This page follows an antibody Fv, a paired heavy and light variable domain, designed against a DUF4115 domain-containing protein from Chromobacteriaceae. Every structure and every effect described here is computed, and no experiment has confirmed any of it. Residues belong to the binder when marked heavy or light and to the target when marked target. Antibody positions are counted straight along each chain, not by an antibody numbering scheme.

Target sequence: MADAASGHIQLNAQQAAWISVIDATGKKLQYGTLEAGSSKELTGTPPFQLKIGNAAQVQLSFNGQPVALTDKIRGTTAKIELK

Starting design, heavy then light chain: VH: EVQLQESGPSLVKPSQTLSLTCSVTGDSITSALWSWIRKFPGNKLEYMGYIIDDGNTYYHPSLKSRISITRDTSKNQYYLQLNSVTTEDTATYYCARGSFHYWGQGTSVTVSS VL: DIVLTQSPATLSVTPGDSVSLSCRASQSVQLWLHWYQQKSHESPRLLIKYANQRVSGIPSRFSGSGSGTDFTLSINSVETEDFGMYFCQQVFILPYTFGGGTKLEIK

Here is the predicted structure of the unmutated complex.
Amino acid sequence: MADAASGHIQLNAQQAAWISVIDATGKKLQYGTLEAGSSKELTGTPPFQLKIGNAAQVQLSFNGQPVALTDKIRGTTAKIELK
Amino acid sequence: EVQLQESGPSLVKPSQTLSLTCSVTGDSITSALWSWIRKFPGNKLEYMGYIIDDGNTYYHPSLKSRISITRDTSKNQYYLQLNSVTTEDTATYYCARGSFHYWGQGTSVTVSS
Amino acid sequence: DIVLTQSPATLSVTPGDSVSLSCRASQSVQLWLHWYQQKSHESPRLLIKYANQRVSGIPSRFSGSGSGTDFTLSINSVETEDFGMYFCQQVFILPYTFGGGTKLEIK
């Protein structure tokens, strides 16, 4: 059985930010606060559902490509699906 | 189509407060991050800060003691206030949407007695 | 703050020449770098986002390359409307910063 395609997520937090990343299998790859100045790399099965608090202070890359959050902020949070 | 337009005085005296307005059409200011940028004589650009939907702001550390960015969602406008200006604040001021694809035309401000 | 150093400061060319403009960052910004054109009395015009993604409506003669600390804007066959200032901007770490610019002028 061939492996399902995987996706790679990179998060950089300039300030503390609560972040949820759930992959297609329902696995919580990230669920909690990233500390200020930290980065995290995640691998899972697309599509991913992301909820990013303090989104103006967080940078997201998917499969090596930057994903803009600054045009998707409601309150302090951005919600995005990565396929 | 999103459009931004700066407005405010073109001449401000030293020690006074510079106040500028960015009027936004074609989008709600609650839907993105909104920035102020300035360009000094000599082509030096400086990112000044932003405001987001809930009113939270970011300010460039060098301006933090004298800058304020606010908004009025009912007017779909956001504002720059820069206190205690000097001649070194003479610049063209721009507003821009979060992805920097949309900019206002810029407003030239001279700080002079 | 991340310092962006653009070179050359001025680039004198004849229309039809192909040119490369350099932007170097004091530390890695990965792909989080934008390129702008700004003509006299106009606002900046975003040309290339995220190092290498040409913005819709920008002529194909403009392209961007690089990652990390070393970035290039290339203009293949400069046209007369291309003369003006070019700026790079990092959008990786706040405060965002701009390079000092390269002036593209007619020879």

In its predicted pose the starting design lays its heavy chain along target T70 to T76, a short helical stretch running into a loop. Heavy L33 sits against target A56, T70 and I73, while heavy Y50 covers A56 and hydrogen-bonds to Q57. Heavy R97 forms a salt bridge with target D71, which heavy S99 also hydrogen-bonds. The light chain covers the neighboring surface: L31, W32 and Y50 rest on a patch around target P66, and the backbone of the third loop hydrogen-bonds to target Q14 and Q59.

The first variant carries heavy S31E and heavy A32G, neighbors in CDR-H1. S31 offers only a backbone hydrogen bond to target R74, and A32 touches target D71. Variant S31E/A32G is annotated as affinity-enhancing by prediction, a plain gain, and both mutations enter the working design. E31 now forms a salt bridge with R74, and the backbone of G32 hydrogen-bonds to the backbone of target I73. Opposite charges meeting at R74 probably help, though the two mutations cannot be separated.

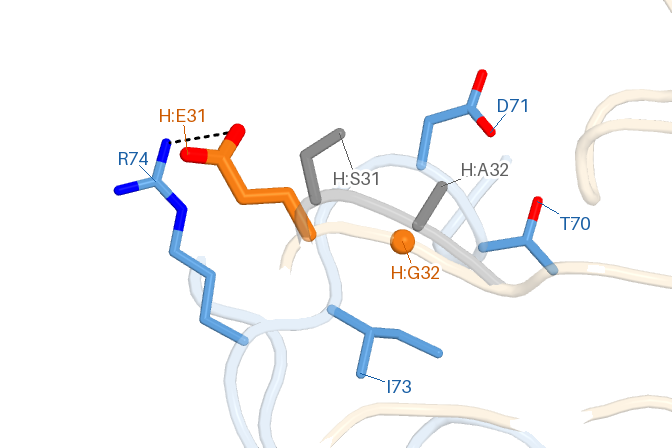
Heavy S31E and A32G beside target T70, D71, I73 and R74, with the old side chains in gray, the new ones in orange and the target residues in blue. Only one of the repeated predictions is pictured each time, with dashes for its possible hydrogen bonds; some don't hold up in repeat predictions, and the text doesn't count them.

The next variant combines heavy E31Q with light V91Y. E31 holds the salt bridge to target R74, while V91, in CDR-L3, makes only marginal contact with target Q59. Predicted target affinity versus the working design is far lower, so neither mutation is kept. The model finds no reliable placement for this variant, so its new contacts cannot be read. Glutamine is close to glutamate in size but has no charge, so the lost attraction to R74 may contribute; the bulkier tyrosine may matter as well.

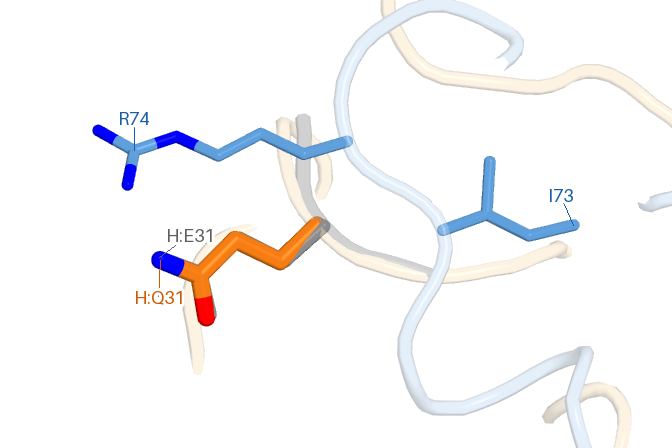
Heavy E31Q near target I73 and R74.

Heavy E31F and heavy I52W come together next. E31 again starts from its salt bridge with target R74, and I52, in CDR-H2, lies against target I73 and T76. Relative to the working design, predicted binding deteriorates sharply, and both mutations are dropped. Here too the binder has no dependable position on the target. Phenylalanine cannot replace the charge at 31, and tryptophan may be too large for the space at 52, but the pair does not show which matters more.

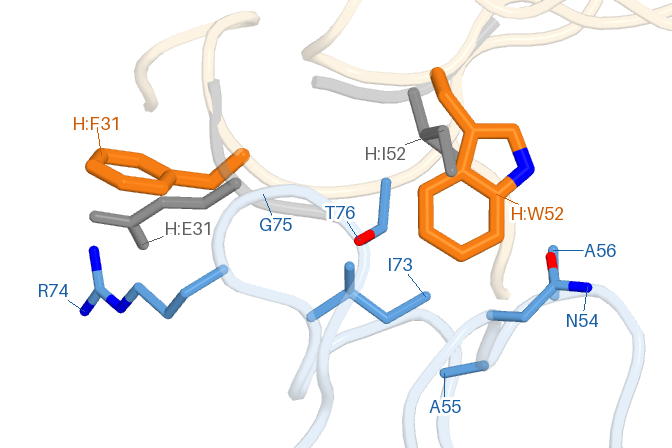
Heavy E31F and I52W with target N54, A55, A56, I73, R74, G75 and T76.

Another variant pairs heavy L33N with heavy I52V. L33 touches target T70 and I73 and shares a backbone hydrogen bond with T70; I52 still covers I73 and T76. With L33N/I52V, the binder is expected to bind much less tightly, and the working design stays as it was. N33 keeps the backbone bond and its contact with T70 but leaves I73, while V52 reaches I73 and no longer T76. Both changes reduce greasy contact, which is a likely reason for the drop.

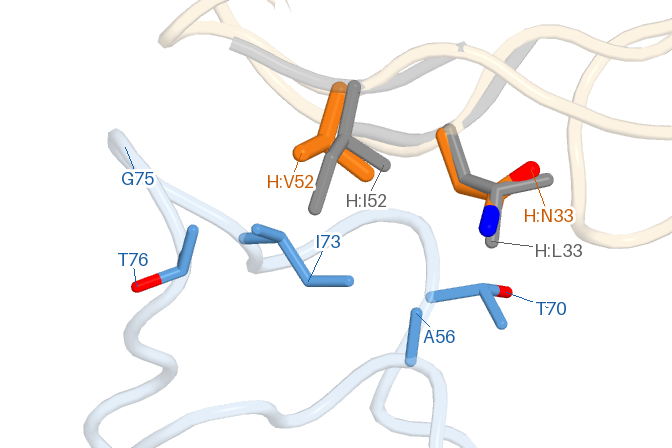
Heavy L33N and I52V around target A56, T70, I73, G75 and T76.

Heavy Y50F and light L31F are tried together. Y50, in CDR-H2, covers target A56 and hydrogen-bonds to Q57, and L31, in CDR-L1, rests on target P66. Variant Y50F/L31F is annotated as strongly affinity-lowering by prediction, and neither mutation is carried forward. No trustworthy pose emerges, so the new contacts stay unknown. Phenylalanine is essentially tyrosine without its hydroxyl, so losing the hydrogen bond to Q57 is a plausible cause, with the larger ring at light 31 a possible second one.

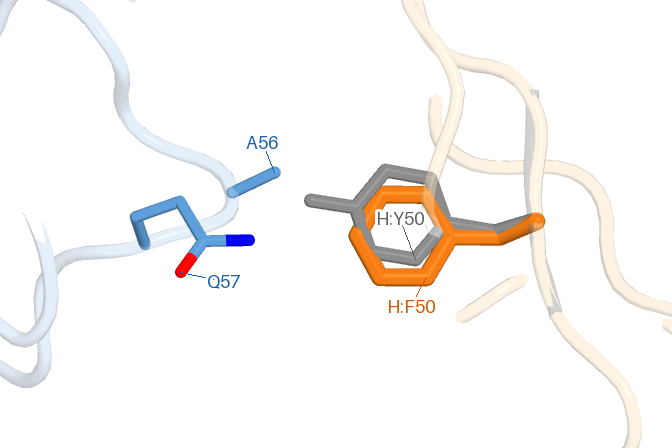
Heavy Y50F beside target A56 and Q57, with the variant laid onto the earlier design's pose.

The following variant joins heavy I52L to light F92W. I52 touches target I73 and T76. F92, in CDR-L3, lies on target Q59, and its backbone hydrogen-bonds to Q14 and Q59. Predicted target affinity versus the working design is far higher, and both mutations are kept. L52 now reaches A56 as well as I73 and T76, and W92 spreads over N12 and Q59, while its backbone keeps only the bond to Q59. Light L94 picks up a backbone bond to Q14, and heavy N56 meets T76. Broader nonpolar and aromatic cover probably helps, with the credit shared.

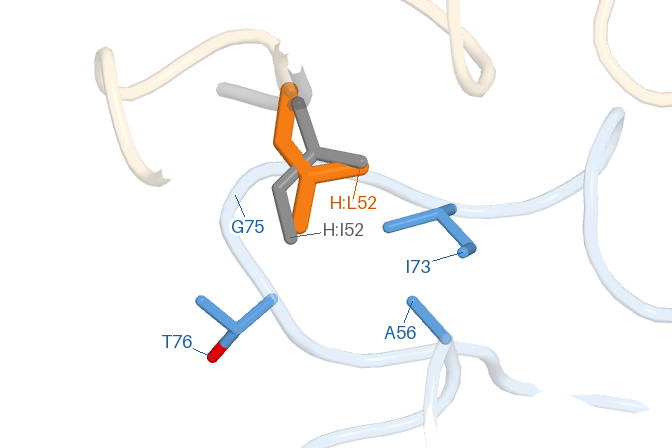
Heavy I52L against target A56, I73, G75 and T76.

Heavy R97K is combined with light Q30S. R97, in CDR-H3, holds the salt bridge to target D71, whereas Q30, in CDR-L1, has only a faint contact with target Q10. Relative to the working design, predicted binding deteriorates, by a plain rather than large margin, and both mutations are left out. K97 still touches D71, but the salt bridge is gone; S30 has no lasting contact. Heavy L33 also leaves A56, and light V91 loses its backbone bond to Q59. Lysine keeps the positive charge, so the weaker pairing with D71 probably reflects its different shape and reach.

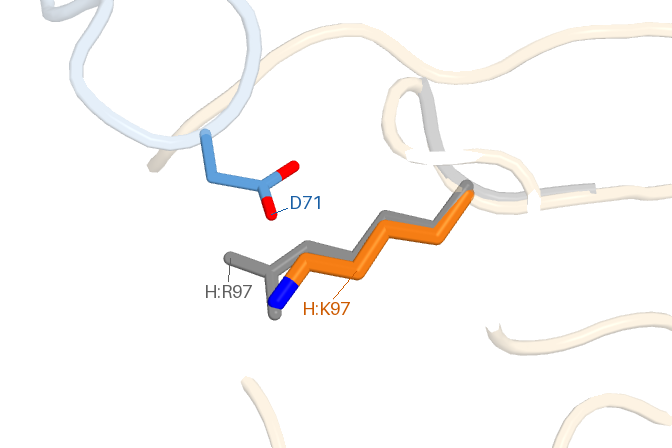
Heavy R97K facing target D71.

Heavy G32Y and heavy D54Y form the next pair. G32 contributes a backbone hydrogen bond with target I73, and D54, in CDR-H2, touches target G75. With G32Y/D54Y, the binder is expected to bind much less tightly, and the working design is unchanged. Y32 keeps the backbone bond and adds contact with D71, but Y54 has no steady partner. Heavy L33 loses both its contact and its backbone bond with T70, and heavy L52 leaves A56. The added bulk may push these neighbors out of place.

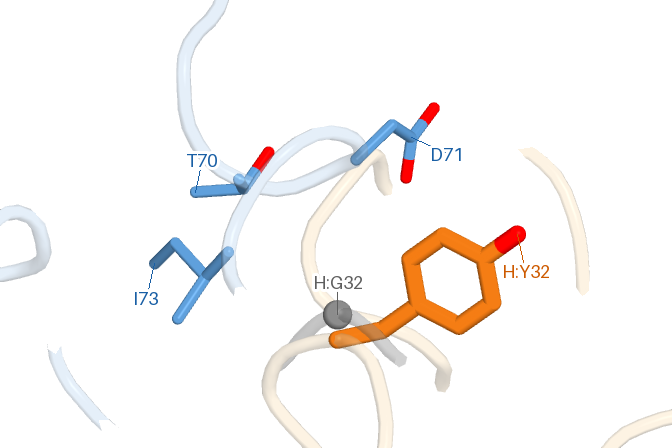
Heavy G32Y near target T70, D71 and I73.

Heavy Y50L arrives with light Q30L. Y50 covers target A56 and hydrogen-bonds to Q57; Q30 sits at the edge, just reaching target Q10. Variant Y50L/Q30L is annotated as strongly affinity-lowering by prediction, and both mutations are discarded. The predicted placement is too uncertain to read. Leucine can still offer a greasy surface but has no hydroxyl for Q57, which may explain part of the loss.

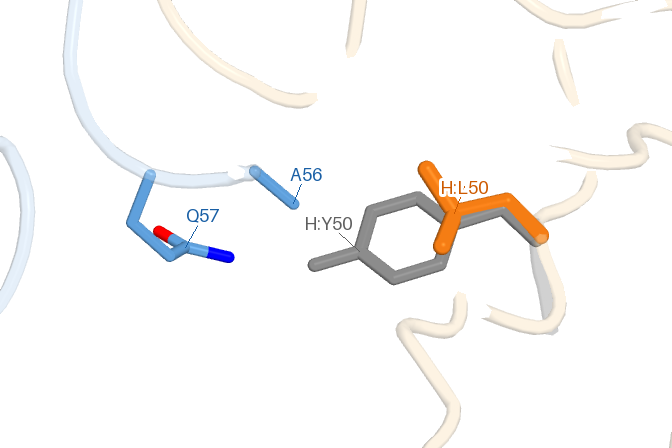
Heavy Y50L at target A56 and Q57, laid onto the earlier design's pose.

Heavy L52V is paired with light Y50R. L52 fits against target A56, I73 and T76, and light Y50, in CDR-L2, lies over target P66 and A68. Predicted target affinity versus the working design is far lower, so the design keeps L52 and light Y50. The model does not settle on a credible complex. Valine is shorter than leucine, and arginine brings charge to a largely nonpolar patch; either could hurt, and the pair cannot say which does.

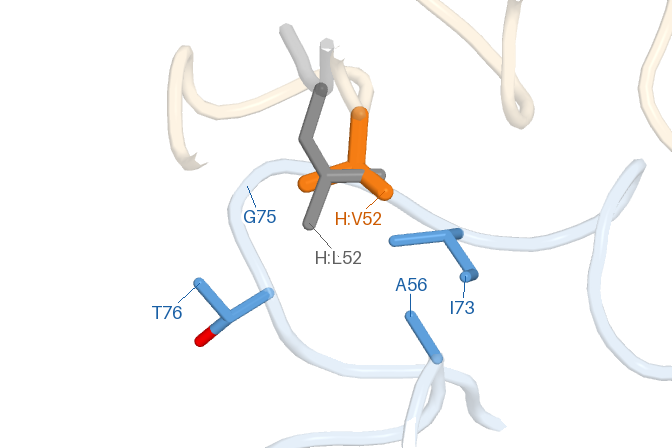
Heavy L52V by target A56, I73, G75 and T76, laid onto the earlier design's pose.

Heavy G98E and light L94V are both in third CDR loops. G98 sits close to target T70 and D71 with only slight contact, while the backbone of L94 hydrogen-bonds to target Q14. Relative to the working design, predicted binding deteriorates sharply, and neither mutation is retained. The complex cannot be placed with confidence. Glycine has no side chain, so even one added at 98 may crowd this close approach, though the change at L94 could also contribute.

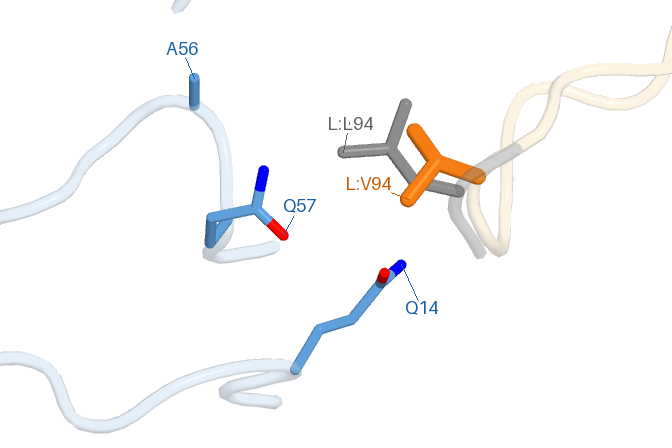
Light L94V with target Q14, A56 and Q57.

Heavy G32R is tried with light L31I. G32 makes its backbone hydrogen bond with target I73, and light L31 rests on target P66. With G32R/L31I, the binder is expected to bind much less tightly, and the working design stands. The antibody now docks differently: R32 lies against target E41, away from the original site, and light I31 touches Q59 instead of P66. Attraction between arginine and the acidic E41 may favor this other pose.

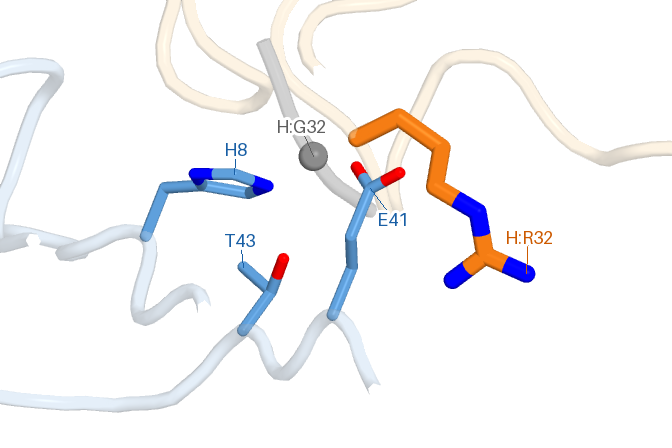
Heavy G32R near target H8, E41 and T43, with the old binder laid onto the new pose.

Heavy G98N goes with light Y50F. G98 lies close to target T70 and D71, and light Y50 covers target P66 and A68. Variant G98N/Y50F is annotated as strongly affinity-lowering by prediction, and both mutations are set aside. Again the pose is unreliable. Asparagine is uncharged, but it is still far bulkier than glycine, so crowding at 98 is a reasonable guess. The loss of the light-chain hydroxyl may matter too, although no hydrogen bond to the target is seen there beforehand.

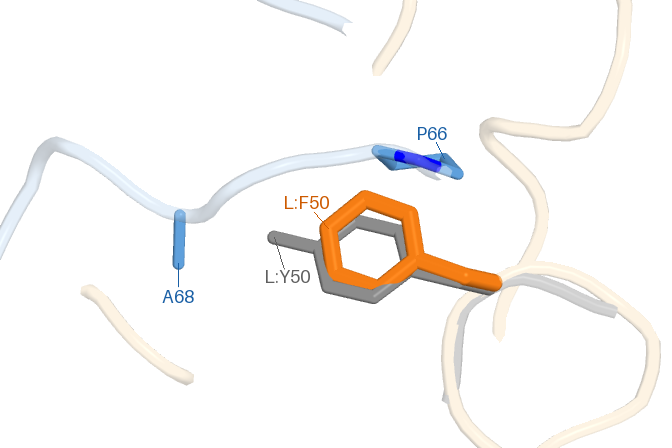
Light Y50F over target P66 and A68, laid onto the earlier design's pose.

Heavy N56T and light I93L are combined next. N56, in CDR-H2, touches target T76, and I93, in CDR-L3, only grazes target Q14. Predicted target affinity versus the working design is higher, a plain gain, and both mutations are kept. L93 now sits firmly against Q14, while T56 makes weaker contact with T76 and light V91 gives up its backbone bond to Q59. The better fit of leucine on Q14 is the likeliest visible reason, but N56T may contribute.

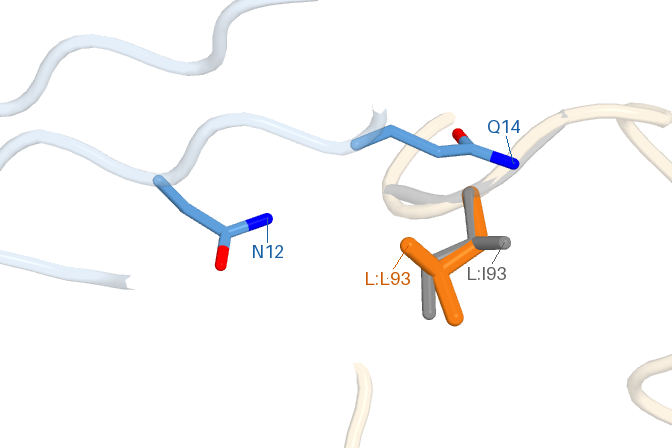
Light I93L beside target N12 and Q14.

Heavy Y50W and light Y50W change the same position number in both chains. Heavy Y50 covers target A56 and hydrogen-bonds to Q57; light Y50 lies on target P66 and A68. Relative to the working design, predicted binding deteriorates sharply, and both tyrosines stay. Heavy W50 still covers A56 but loses the bond to Q57, whereas light W50 keeps both its contacts. New hydrogen bonds from light Q53 to Q65 and from the W92 backbone to Q14 do not make up for this. The missing heavy-chain hydroxyl is the clearest suspect.

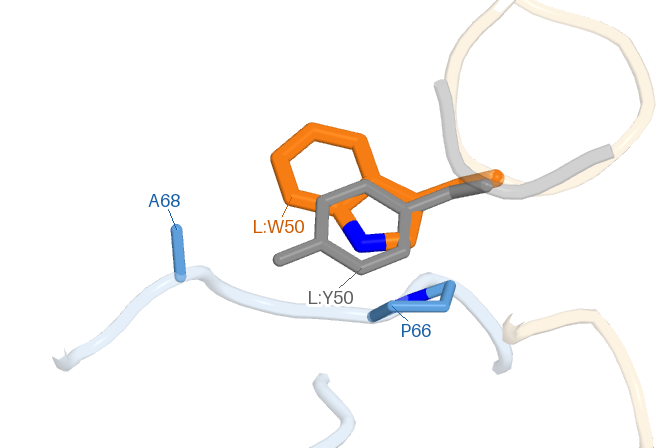
Light Y50W on target P66 and A68.

Heavy L52P and heavy S99R are introduced together. L52 touches target A56, I73 and T76, and S99, in CDR-H3, hydrogen-bonds to target D71 through both its backbone and its side chain. With L52P/S99R, the binder is expected to bind much less tightly, and the working design is retained. No firm pose is available. Arginine's charge should suit D71, so charge does not explain the drop; the bulk added at 99 or the lost greasy reach at 52 might.

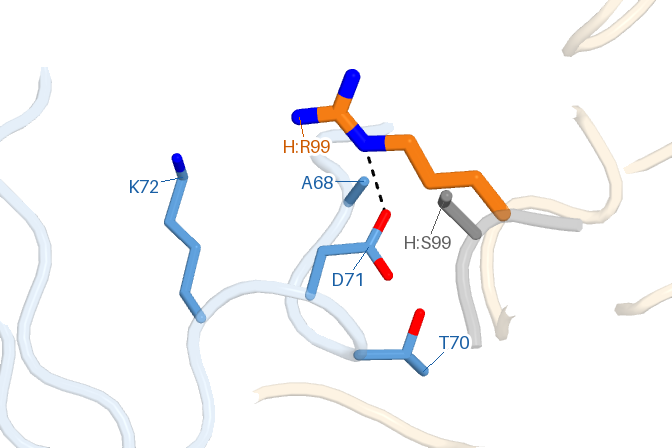
Heavy S99R near target A68, T70, D71 and K72.

Heavy G32A is tested with light W92F. G32 has its backbone hydrogen bond with target I73, and W92 lies across target N12 and Q59. Variant G32A/W92F is annotated as strongly affinity-lowering by prediction, and neither mutation is adopted. A32 keeps the backbone bond and touches D71. F92 still covers Q59 and gains a backbone bond to Q14, but it no longer reaches N12. The smaller ring may cost something there, yet several contacts are gained elsewhere, so the contacts do not explain so large a drop.

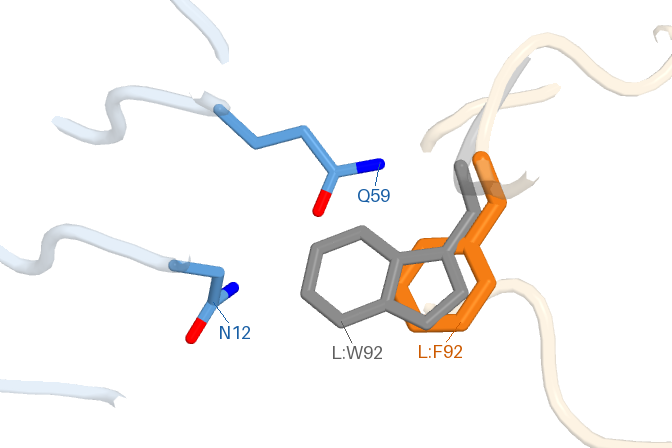
Light W92F at target N12 and Q59.

Heavy D53E and heavy D54H alter adjacent CDR-H2 positions. The side chain of D53 hydrogen-bonds to the backbone of target G75, and D54 touches G75 as well. Predicted target affinity versus the working design is lower, a plain loss, and both aspartates remain. E53 keeps its hydrogen bond and adds contact with G75, but H54 hardly meets it. Heavy T56 gains T76, while L52 withdraws from A56. The altered size and charge may disturb the loop, with L52's retreat a possible cost.

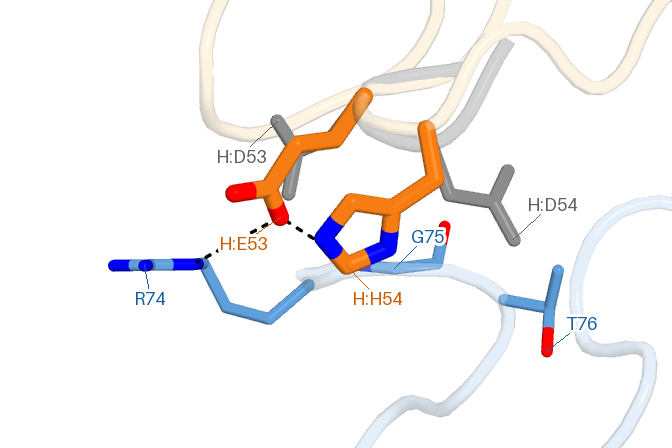
Heavy D53E and D54H near target R74, G75 and T76.

The best design is therefore the one that took on heavy N56T and light I93L, on top of heavy S31E, A32G and I52L and light F92W. Its predicted affinity is far higher than that of the starting design, and its modelled interface is confident.

Final design, heavy then light chain: VH: EVQLQESGPSLVKPSQTLSLTCSVTGDSITEGLWSWIRKFPGNKLEYMGYILDDGTTYYHPSLKSRISITRDTSKNQYYLQLNSVTTEDTATYYCARGSFHYWGQGTSVTVSS VL: DIVLTQSPATLSVTPGDSVSLSCRASQSVQLWLHWYQQKSHESPRLLIKYANQRVSGIPSRFSGSGSGTDFTLSINSVETEDFGMYFCQQVWLLPYTFGGGTKLEIK

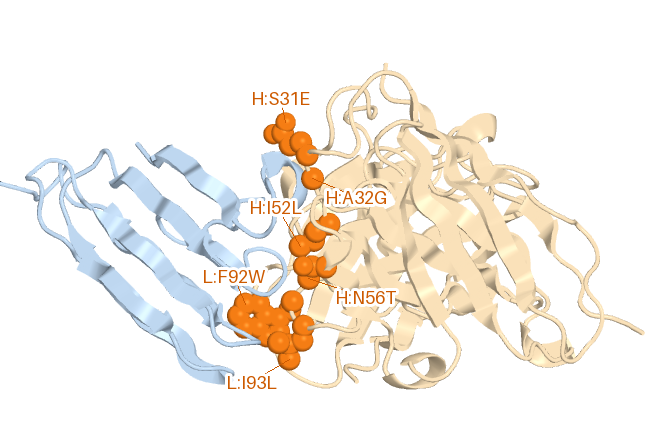
The whole final complex, with the target in pale blue, the binder in pale orange and the side chains that differ from the start as orange spheres.

The predictions favor a binder that matches this target's mix of charged, polar and small greasy spots. At target D71, heavy R97 and the compact, hydroxyl-bearing S99 carry the polar contacts; lysine at 97 loses the salt bridge, and arginine at 99 comes with a large drop. Near target R74, glutamate at heavy 31 is favored over glutamine or phenylalanine, although the final model shows it touching R74 without a clear salt bridge.

Between A56, I73 and T76 the target favors a mid-sized greasy side chain. Leucine at heavy 52 does best, while tryptophan, valine and proline all appear in much weaker variants. Heavy L33 supports the same area. Heavy Y50 looks worth keeping for both its ring and its hydroxyl, since phenylalanine, leucine and tryptophan all accompany large losses. Glycine is favored at heavy 32 and 98, where every larger residue tried in the working design fares badly, and the aspartates at 53 and 54 are best left alone.

On the light chain, the patch around P66 and A68 suits leucine at 31 and tyrosine at 50, and no replacement tried at either helps. Tryptophan at 92, across N12 and Q59, and leucine at 93, against Q14, both belong to improved variants. Nearly all these lessons come from paired mutations, so each position's share remains uncertain until it is tested alone. What to avoid is clearer: losing the charges that face D71 and R74, adding bulk where the heavy chain passes closest, and trimming the greasy contacts around A56 and I73.